An arginine at the end of a loop, just before a helix begins, is the most distinctive residue of this site, in a stretch rich in positive charge. It belongs to a HicA family toxin of a type II toxin-antitoxin system from Chloroflexota. The binder was an antibody Fv, with heavy (HC) and light (LC) variable domains, and numbering runs sequentially along each chain. Every structure and binding effect described here was computed, not measured.

Target sequence: MPANIEIFNMPRRYTPREVERIVRRLGWEFSHQTGSHVIYTKPGFSHVVIPESRSQVRVGTLASVCRQLGVTRFEFDKIALEVL

Starting design: VH: QVQLVQSGAEVKKPGASVKVSCKASGYDFDDYNISWVRQAPGQGIEWMGWIDPEDGKTNYAQKVQGRVTMTTDRSTSTAYMDLRSLRSDDTAVYYCARVYDDDIGGEEIYDGMDVWGQGTTVTVSS VL: DVVMTQSPLSLPVTLGQPASISCRSSQSLVTKGGDNALNWFQQRPGQSPRRLIYKGSNRDSGVPDRFSGSGSGTDFTLKISRVEAEDVGFYYCMQSLQKPYTFGGGTKVEIK

Folding the sequences together gives this model.
Amino acid sequence: MPANIEIFNMPRRYTPREVERIVRRLGWEFSHQTGSHVIYTKPGFSHVVIPESRSQVRVGTLASVCRQLGVTRFEFDKIALEVL
Amino acid sequence: QVQLVQSGAEVKKPGASVKVSCKASGYDFDDYNISWVRQAPGQGIEWMGWIDPEDGKTNYAQKVQGRVTMTTDRSTSTAYMDLRSLRSDDTAVYYCARVYDDDIGGEEIYDGMDVWGQGTTVTVSS
Amino acid sequence: DVVMTQSPLSLPVTLGQPASISCRSSQSLVTKGGDNALNWFQQRPGQSPRRLIYKGSNRDSGVPDRFSGSGSGTDFTLKISRVEAEDVGFYYCMQSLQKPYTFGGGTKVEIK
């Protein structure tokens, strides 16, 4: 059970493209890009910043995205199951 | 458990090179940068640089620029620090430590060096 | 580079008494988000450093509550409310606002 258990016990990882799909599903729309940072906006809500500099979004960066979206990580992961 | 386990002590002559390894376990190696610091006998801690294991990007302190190469092997979750043209004042304990780097907005602070390796003593003497 | 200055350099203390260590930076360590990019480390004799405090005042998991960090901007303090024998060693502050990361010169805590 060692390698497979280790994989299943790790938090779900997302690419920047996958995060963008979830952000769009929640109603944010692409605004602009500054370097490797993609900015999404939604009227009445905070903007969401998604860095594209890495092939996978780091766990702390994903926590920041969730905070900007106003969702828990659990809610984010559930939406991912529907969209991805 | 998050661990960083370093290679053993080294004794070198001036002009030689040393390569110290730092094997990570218990976390996703790509989620954190690896910083290297050193501590000369009876001295404080000096930052040498860091490496991003995902893309190999590095940042070196000016004092060691040109003599140090930091690399990673993602398949073994191991970081390496290679210091060349050793001098007697390179005698120190060398530590690796993991560092979180979140570049959202440029204002996220690093949660710096929460886990450290056990240290590798490098002695440079003639 | 951000210069970090610690005082005192040596801190002899009686068991059970409080200890206070000061760290000053050459520039503000406050991020736009209001966090302090300041860390405190303990190094016991013969051991590697261990992080005690991050973001100026947040205690790491497993760190006893007799340790506390305070301060903001350029002035920071690490306090040990009642010094125990196991607290002997060196203490370092480090700024993590910008590279290169820089450390204070250290404070040696020892029992009188």

The starting design, which had no reliable predicted pose, served as the first working design. Each mutant was built on the working design of the moment and compared with it.

## Mutant 1: HC 33 and 100

HC N33E + HC Y100W ranked lower than the working design. The mutations added a negative charge to CDR-H1 and a larger aromatic ring to CDR-H3. Neither design settled into a dependable pose, so contacts could not explain the difference.

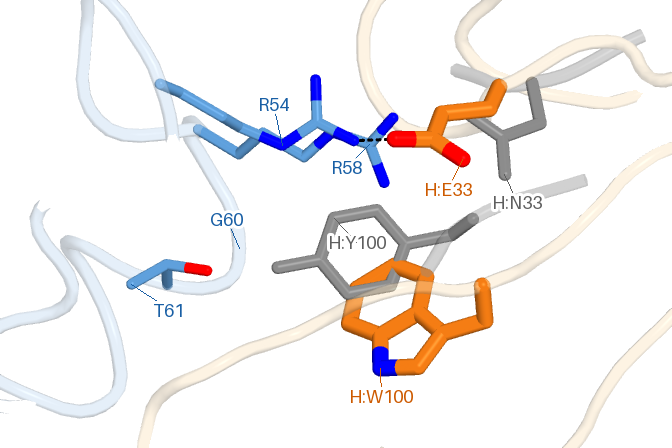
HC N33E + HC Y100W beside target Arg54, Arg58, Gly60 and Thr61, with old side chains in gray, new ones in orange and target residues in blue. These views use one predicted model apiece and draw its polar contacts as dashes; the discussion ignores those that don't recur across predictions.

## Mutant 2: HC 28

HC D28E was predicted to be damaging. Glutamate kept the charge of this CDR-H1 residue and extended its reach by a methylene group, but the placement of the antibody stayed uncertain.

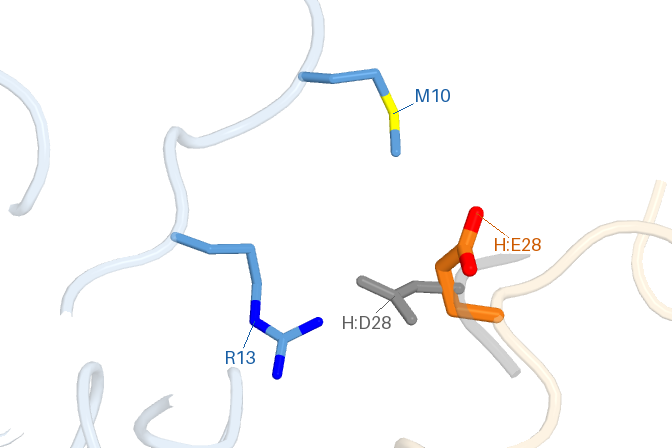
HC D28E near target Met10 and Arg13.

## Mutant 3: HC 52 and 100

The pair HC D52E + HC Y100I ranked lower. It lengthened an acid in CDR-H2 and replaced the CDR-H3 tyrosine with a branched aliphatic side chain. With no trustworthy pose, the loss could not be traced to either mutation.

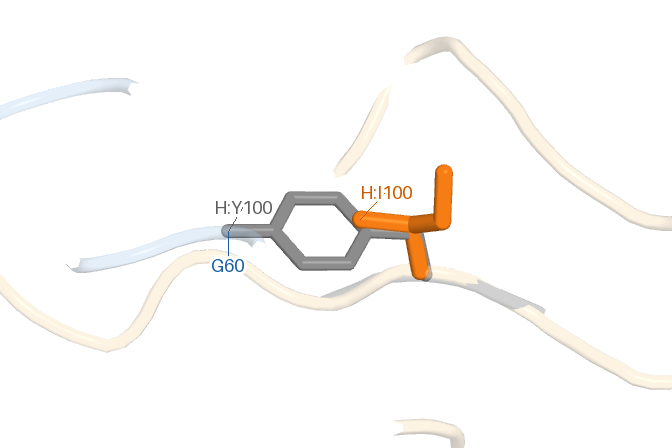
HC Y100I near target Gly60, with the old binder laid onto the new pose.

## Mutant 4: HC 54 and 101

HC E54A + HC D101P was predicted to be damaging. CDR-H2 and CDR-H3 each gave up a carboxylate. Removing acids may have been a poor match for a basic surface, although the pose remained too uncertain to show this.

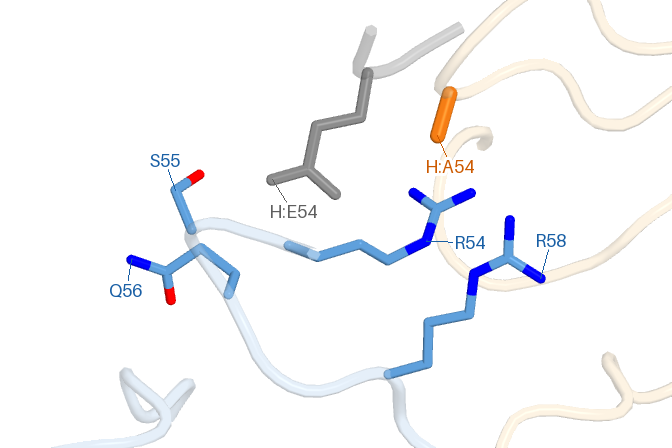
HC E54A near target Arg54, Ser55, Gln56 and Arg58.

## Mutant 5: HC 33 and 108

With HC N33W + HC E108H, the design ranked lower. A bulky indole replaced a small amide in CDR-H1, and histidine replaced an acid in CDR-H3. No credible binding mode emerged, and the starting design remained the working design.

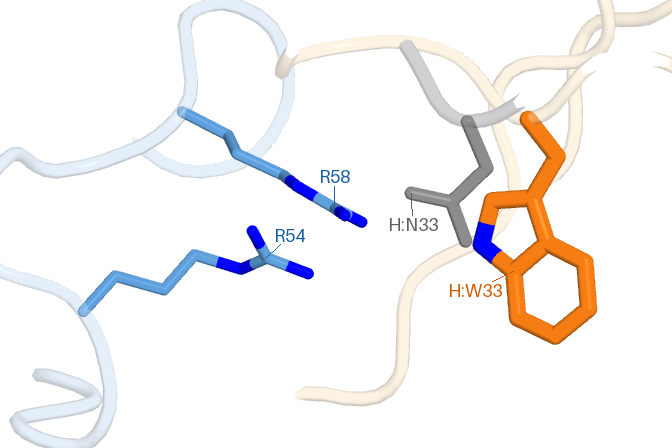
HC N33W near target Arg54 and Arg58.

## Mutant 6: HC 104 and 108

HC I104A + HC E108L ranked far higher and became the working design. A defined pose appeared, in which the backbone of HC Ala104 hydrogen-bonded to target Gln68, while HC Leu108 made no persistent contact with the toxin. The smaller side chain at 104 may have let CDR-H3 approach the target helix, and leucine may have altered the loop's shape. Because the mutations came together, neither could take the credit alone.

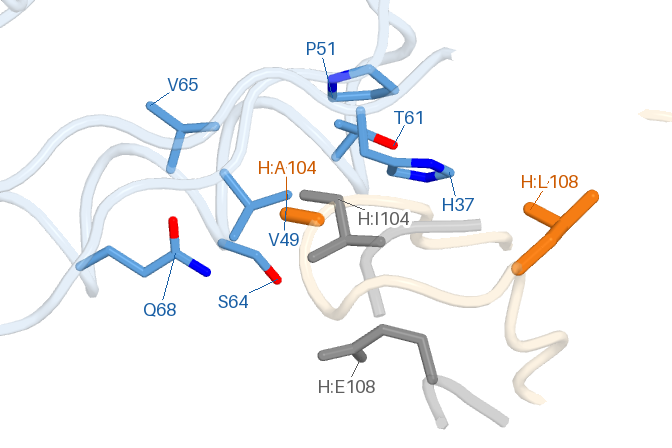
HC I104A + HC E108L with target His37, Val49, Pro51, Thr61, Ser64, Val65 and Gln68.

## Mutant 7: HC 108

HC L108D was predicted to be severely damaging. Neither leucine nor aspartate held a contact with the target, so the effect was probably indirect. An acid here, as in the starting design, might have disturbed the conformation of an already very acidic CDR-H3.

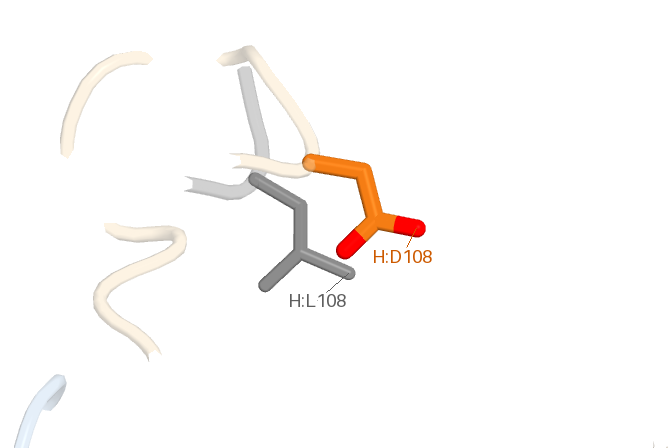
HC L108D, with no target residue close enough to be drawn.

## Mutant 8: LC 101

LC Y101F was predicted to be advantageous and was carried forward. The mutation removed a hydroxyl from CDR-L3 while keeping the ring. Neither residue engaged the toxin consistently, leaving the gain unexplained by interface contacts.

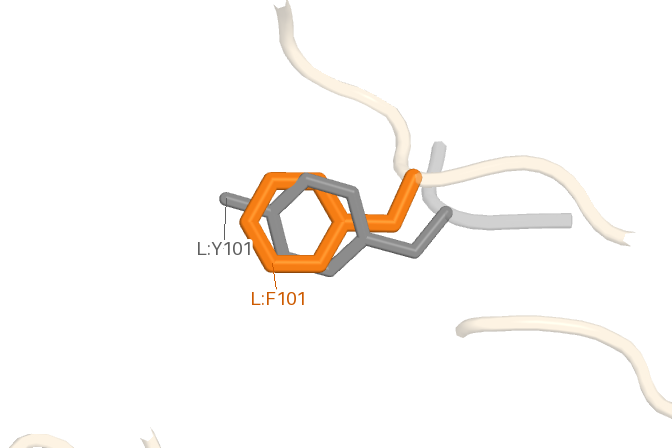
LC Y101F, with no target residue near enough to appear.

## Mutant 9: HC 100 and LC 37

HC Y100P + LC A37I ranked higher, and both mutations entered the working design. HC Tyr100 had rested against target Gly60, but proline made no lasting contact, and HC Asp102 also lost its packing there. LC position 37, in CDR-L1, had no stable target contact before or after. The contacts therefore did not account for the gain. Proline may have stiffened CDR-H3, or isoleucine improved packing within the antibody, but the two were not tested separately.

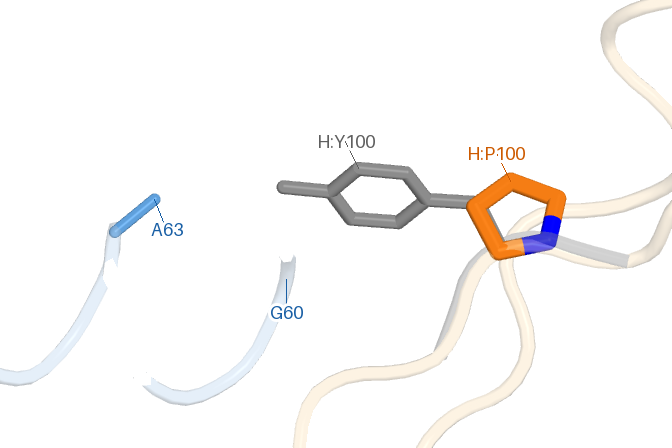
HC Y100P near target Gly60 and Ala63.

## Mutant 10: HC 31

HC D31Y ranked far lower. In CDR-H1, HC Asp31 had formed a salt bridge with target Arg13, packed against target Val59 and hydrogen-bonded to that valine's backbone. Tyrosine kept a main-chain hydrogen bond to target Arg58 and lay against all these residues, but lost the other polar interactions.

HC Tyr32 also left target Val59. New salt bridges from HC Asp30 to target Arg13 and from HC Asp101 to target Arg54 did not compensate, suggesting that the exact placement of the carboxylate mattered.

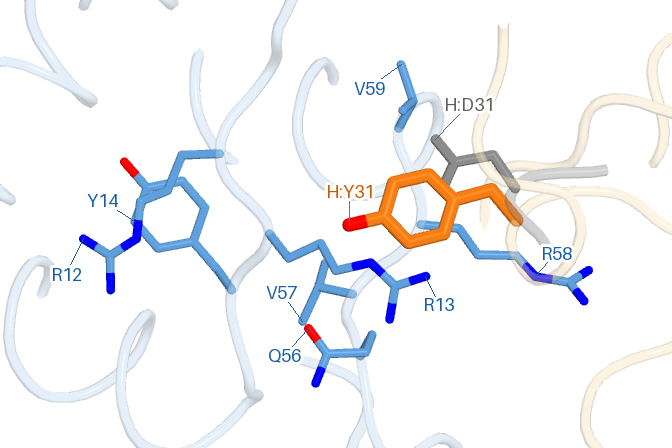
HC D31Y among target Arg13, Tyr14, Val57, Arg58 and Val59.

## Mutant 11: HC 28

HC D28L was predicted to be tolerated, with essentially no change in rank, and was not kept. HC Asp28 had both packed against target Arg13 and formed a salt bridge with it. Leucine gave up the charge pairing but kept the packing and reached target Met10. This salt bridge appeared to be dispensable.

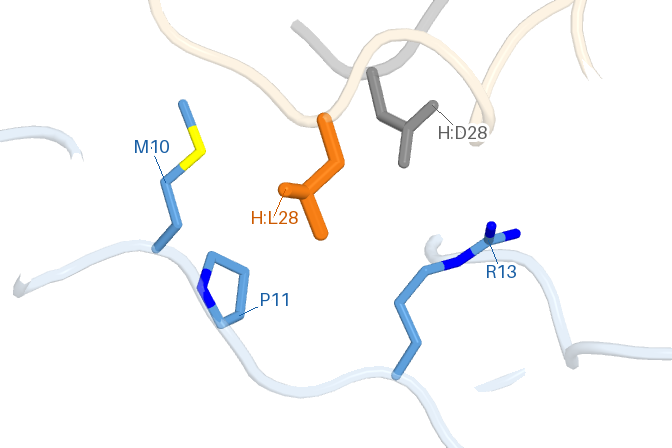
HC D28L beside target Met10, Pro11 and Arg13.

## Mutant 12: HC 103

For HC D103Q, the prediction was severely damaging. In CDR-H3, HC Asp103 had nestled against target His37 and Pro51, hydrogen-bonding to His37 through its side chain and to His37 and Thr61 through its backbone. The longer, neutral glutamine instead bonded to the backbone of target Val49 and packed against Val49, Thr61 and Ser64.

HC Ala104 lost its hold on target Ser64 and Gln68, and LC Lys55 came close to the like charge of target Arg67. The short aspartate had apparently kept the loop in register.

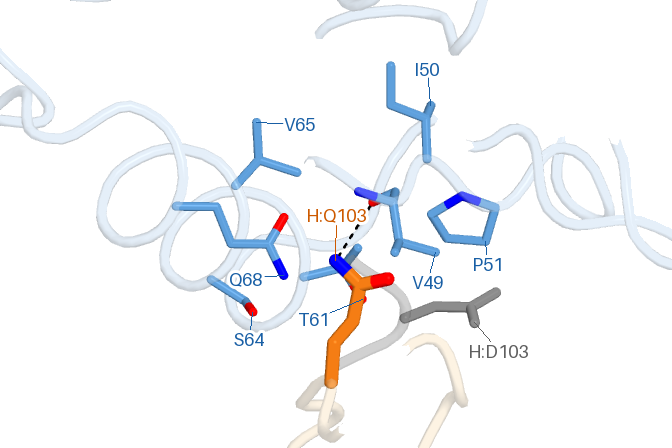
HC D103Q near target Val49, Pro51, Thr61, Ser64 and Gln68, with the old binder laid onto the new pose.

## Mutant 13: HC 28

HC D28Y ranked about level with the working design, which was retained. Tyrosine traded the salt bridge to target Arg13 for packing against target Met10 and Arg13 and a hydrogen bond to the backbone of target Pro11. HC Asp31 meanwhile lost its hydrogen bond to target Val59. There was room for a ring, but no net benefit.

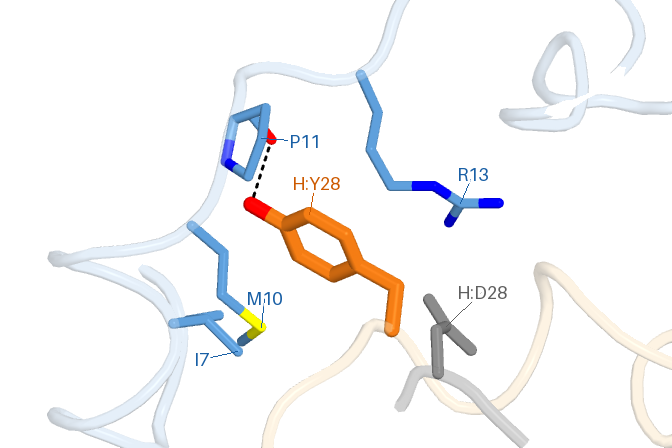
HC D28Y with target Ile7, Met10, Pro11 and Arg13.

## Mutant 14: HC 31 and 106

HC D31V + HC G106S ranked far lower. Valine touched target Arg13 and kept the main-chain bond to target Arg58, but lost the salt bridge and the contacts with target Val59. In CDR-H3, HC Gly106 had only grazed target His37 and Val49, and serine grazed His37 alone.

A new salt bridge between HC Glu54 and target Arg58 did not rescue the design. The resemblance to HC D31Y pointed to the missing aspartate, though serine may also have restricted the loop.

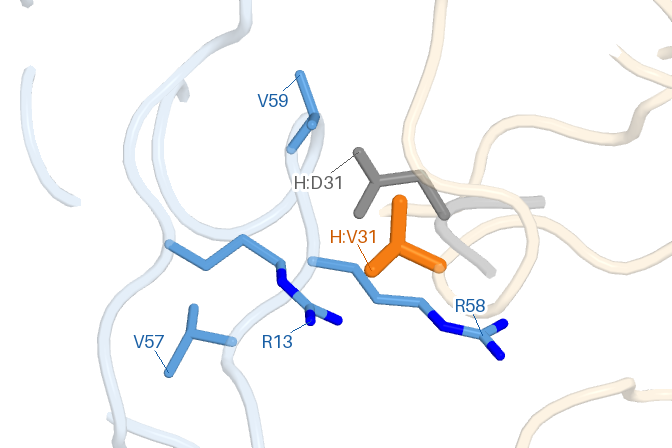
HC D31V near target Arg13, Val57, Arg58 and Val59.

## Mutant 15: HC 28

The rank was practically unchanged by HC D28N, which was predicted to be tolerated but was not adopted. Asparagine still lay against target Arg13, and HC Asp30 took up a salt bridge with that arginine. A neighbouring acid could apparently stand in for the lost charge.

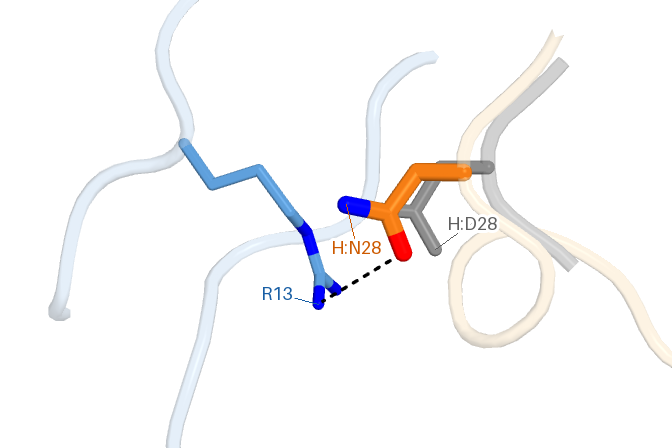
HC D28N beside target Arg13.

## Mutant 16: HC 32 and 104

HC Y32M + HC A104L was predicted to be damaging. In CDR-H1, HC Tyr32 had packed against target Val59, whereas methionine only brushed Val59 and Arg58. HC Leu104 packed against target Ser64 and Gln68 but lost alanine's backbone hydrogen bond to Gln68. The backbone bond to target His37 passed from HC Asp103 to HC Gly106. Extra bulk may have displaced the loop, though the missing aromatic ring could also have contributed.

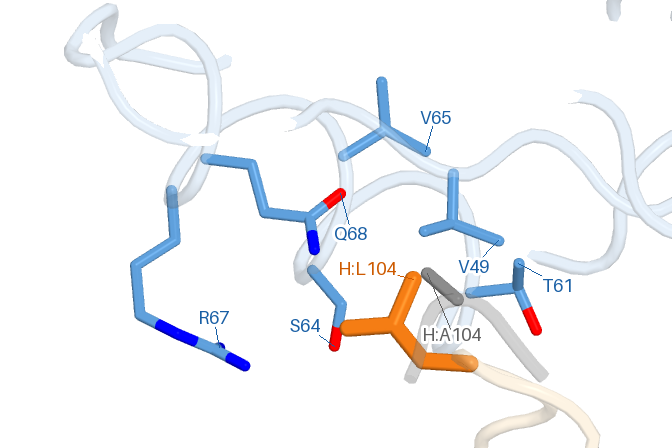
HC A104L near target Val49, Thr61, Ser64, Val65, Arg67 and Gln68.

## What the target wants

The best design overall was mutant 9, carrying HC Y100P + HC I104A + HC E108L + LC A37I + LC Y101F. It ranked far higher than the starting design and had a confidently predicted interface.

Final design: VH: QVQLVQSGAEVKKPGASVKVSCKASGYDFDDYNISWVRQAPGQGIEWMGWIDPEDGKTNYAQKVQGRVTMTTDRSTSTAYMDLRSLRSDDTAVYYCARVPDDDAGGELIYDGMDVWGQGTTVTVSS VL: DVVMTQSPLSLPVTLGQPASISCRSSQSLVTKGGDNILNWFQQRPGQSPRRLIYKGSNRDSGVPDRFSGSGSGTDFTLKISRVEAEDVGFYYCMQSLQKPFTFGGGTKVEIK

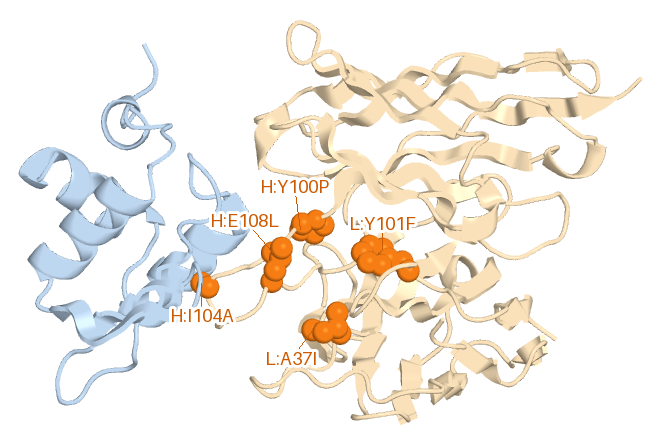
The whole final complex, with the target in pale blue, the binder in pale orange and side chains that differ from the start as orange spheres.

The predictions favored heavy-chain acids placed against the target's arginines. HC Asp31 paired with target Arg13, HC Asp52 with Arg54 and Arg58, HC Glu54 with Arg54, and HC Asp101 with Arg58. Target Arg58 also hydrogen-bonded to HC Asn33 and to the backbones of HC Asp30 and Asp31. Of these acids, HC Asp31 had the clearest support, while the others were never changed in a well-defined complex.

Beside the target's strands and helix, the predictions favored short side chains: HC Asp103 at target His37 and Thr61, and probably HC Ala104 at Ser64 and Gln68. HC Asp102 added a hydrogen bond to target Ser64, and HC Tyr32 covered target Val59. HC position 28 accepted leucine, tyrosine or asparagine without gain. Away from direct contact, the favored design had HC Leu108, LC Phe101 and the pairing of HC Pro100 with LC Ile37.

The predictions argued against hydrophobic replacements for HC Asp31, glutamine at HC 103, an acid at HC 108 and, less certainly, bulk at HC 104.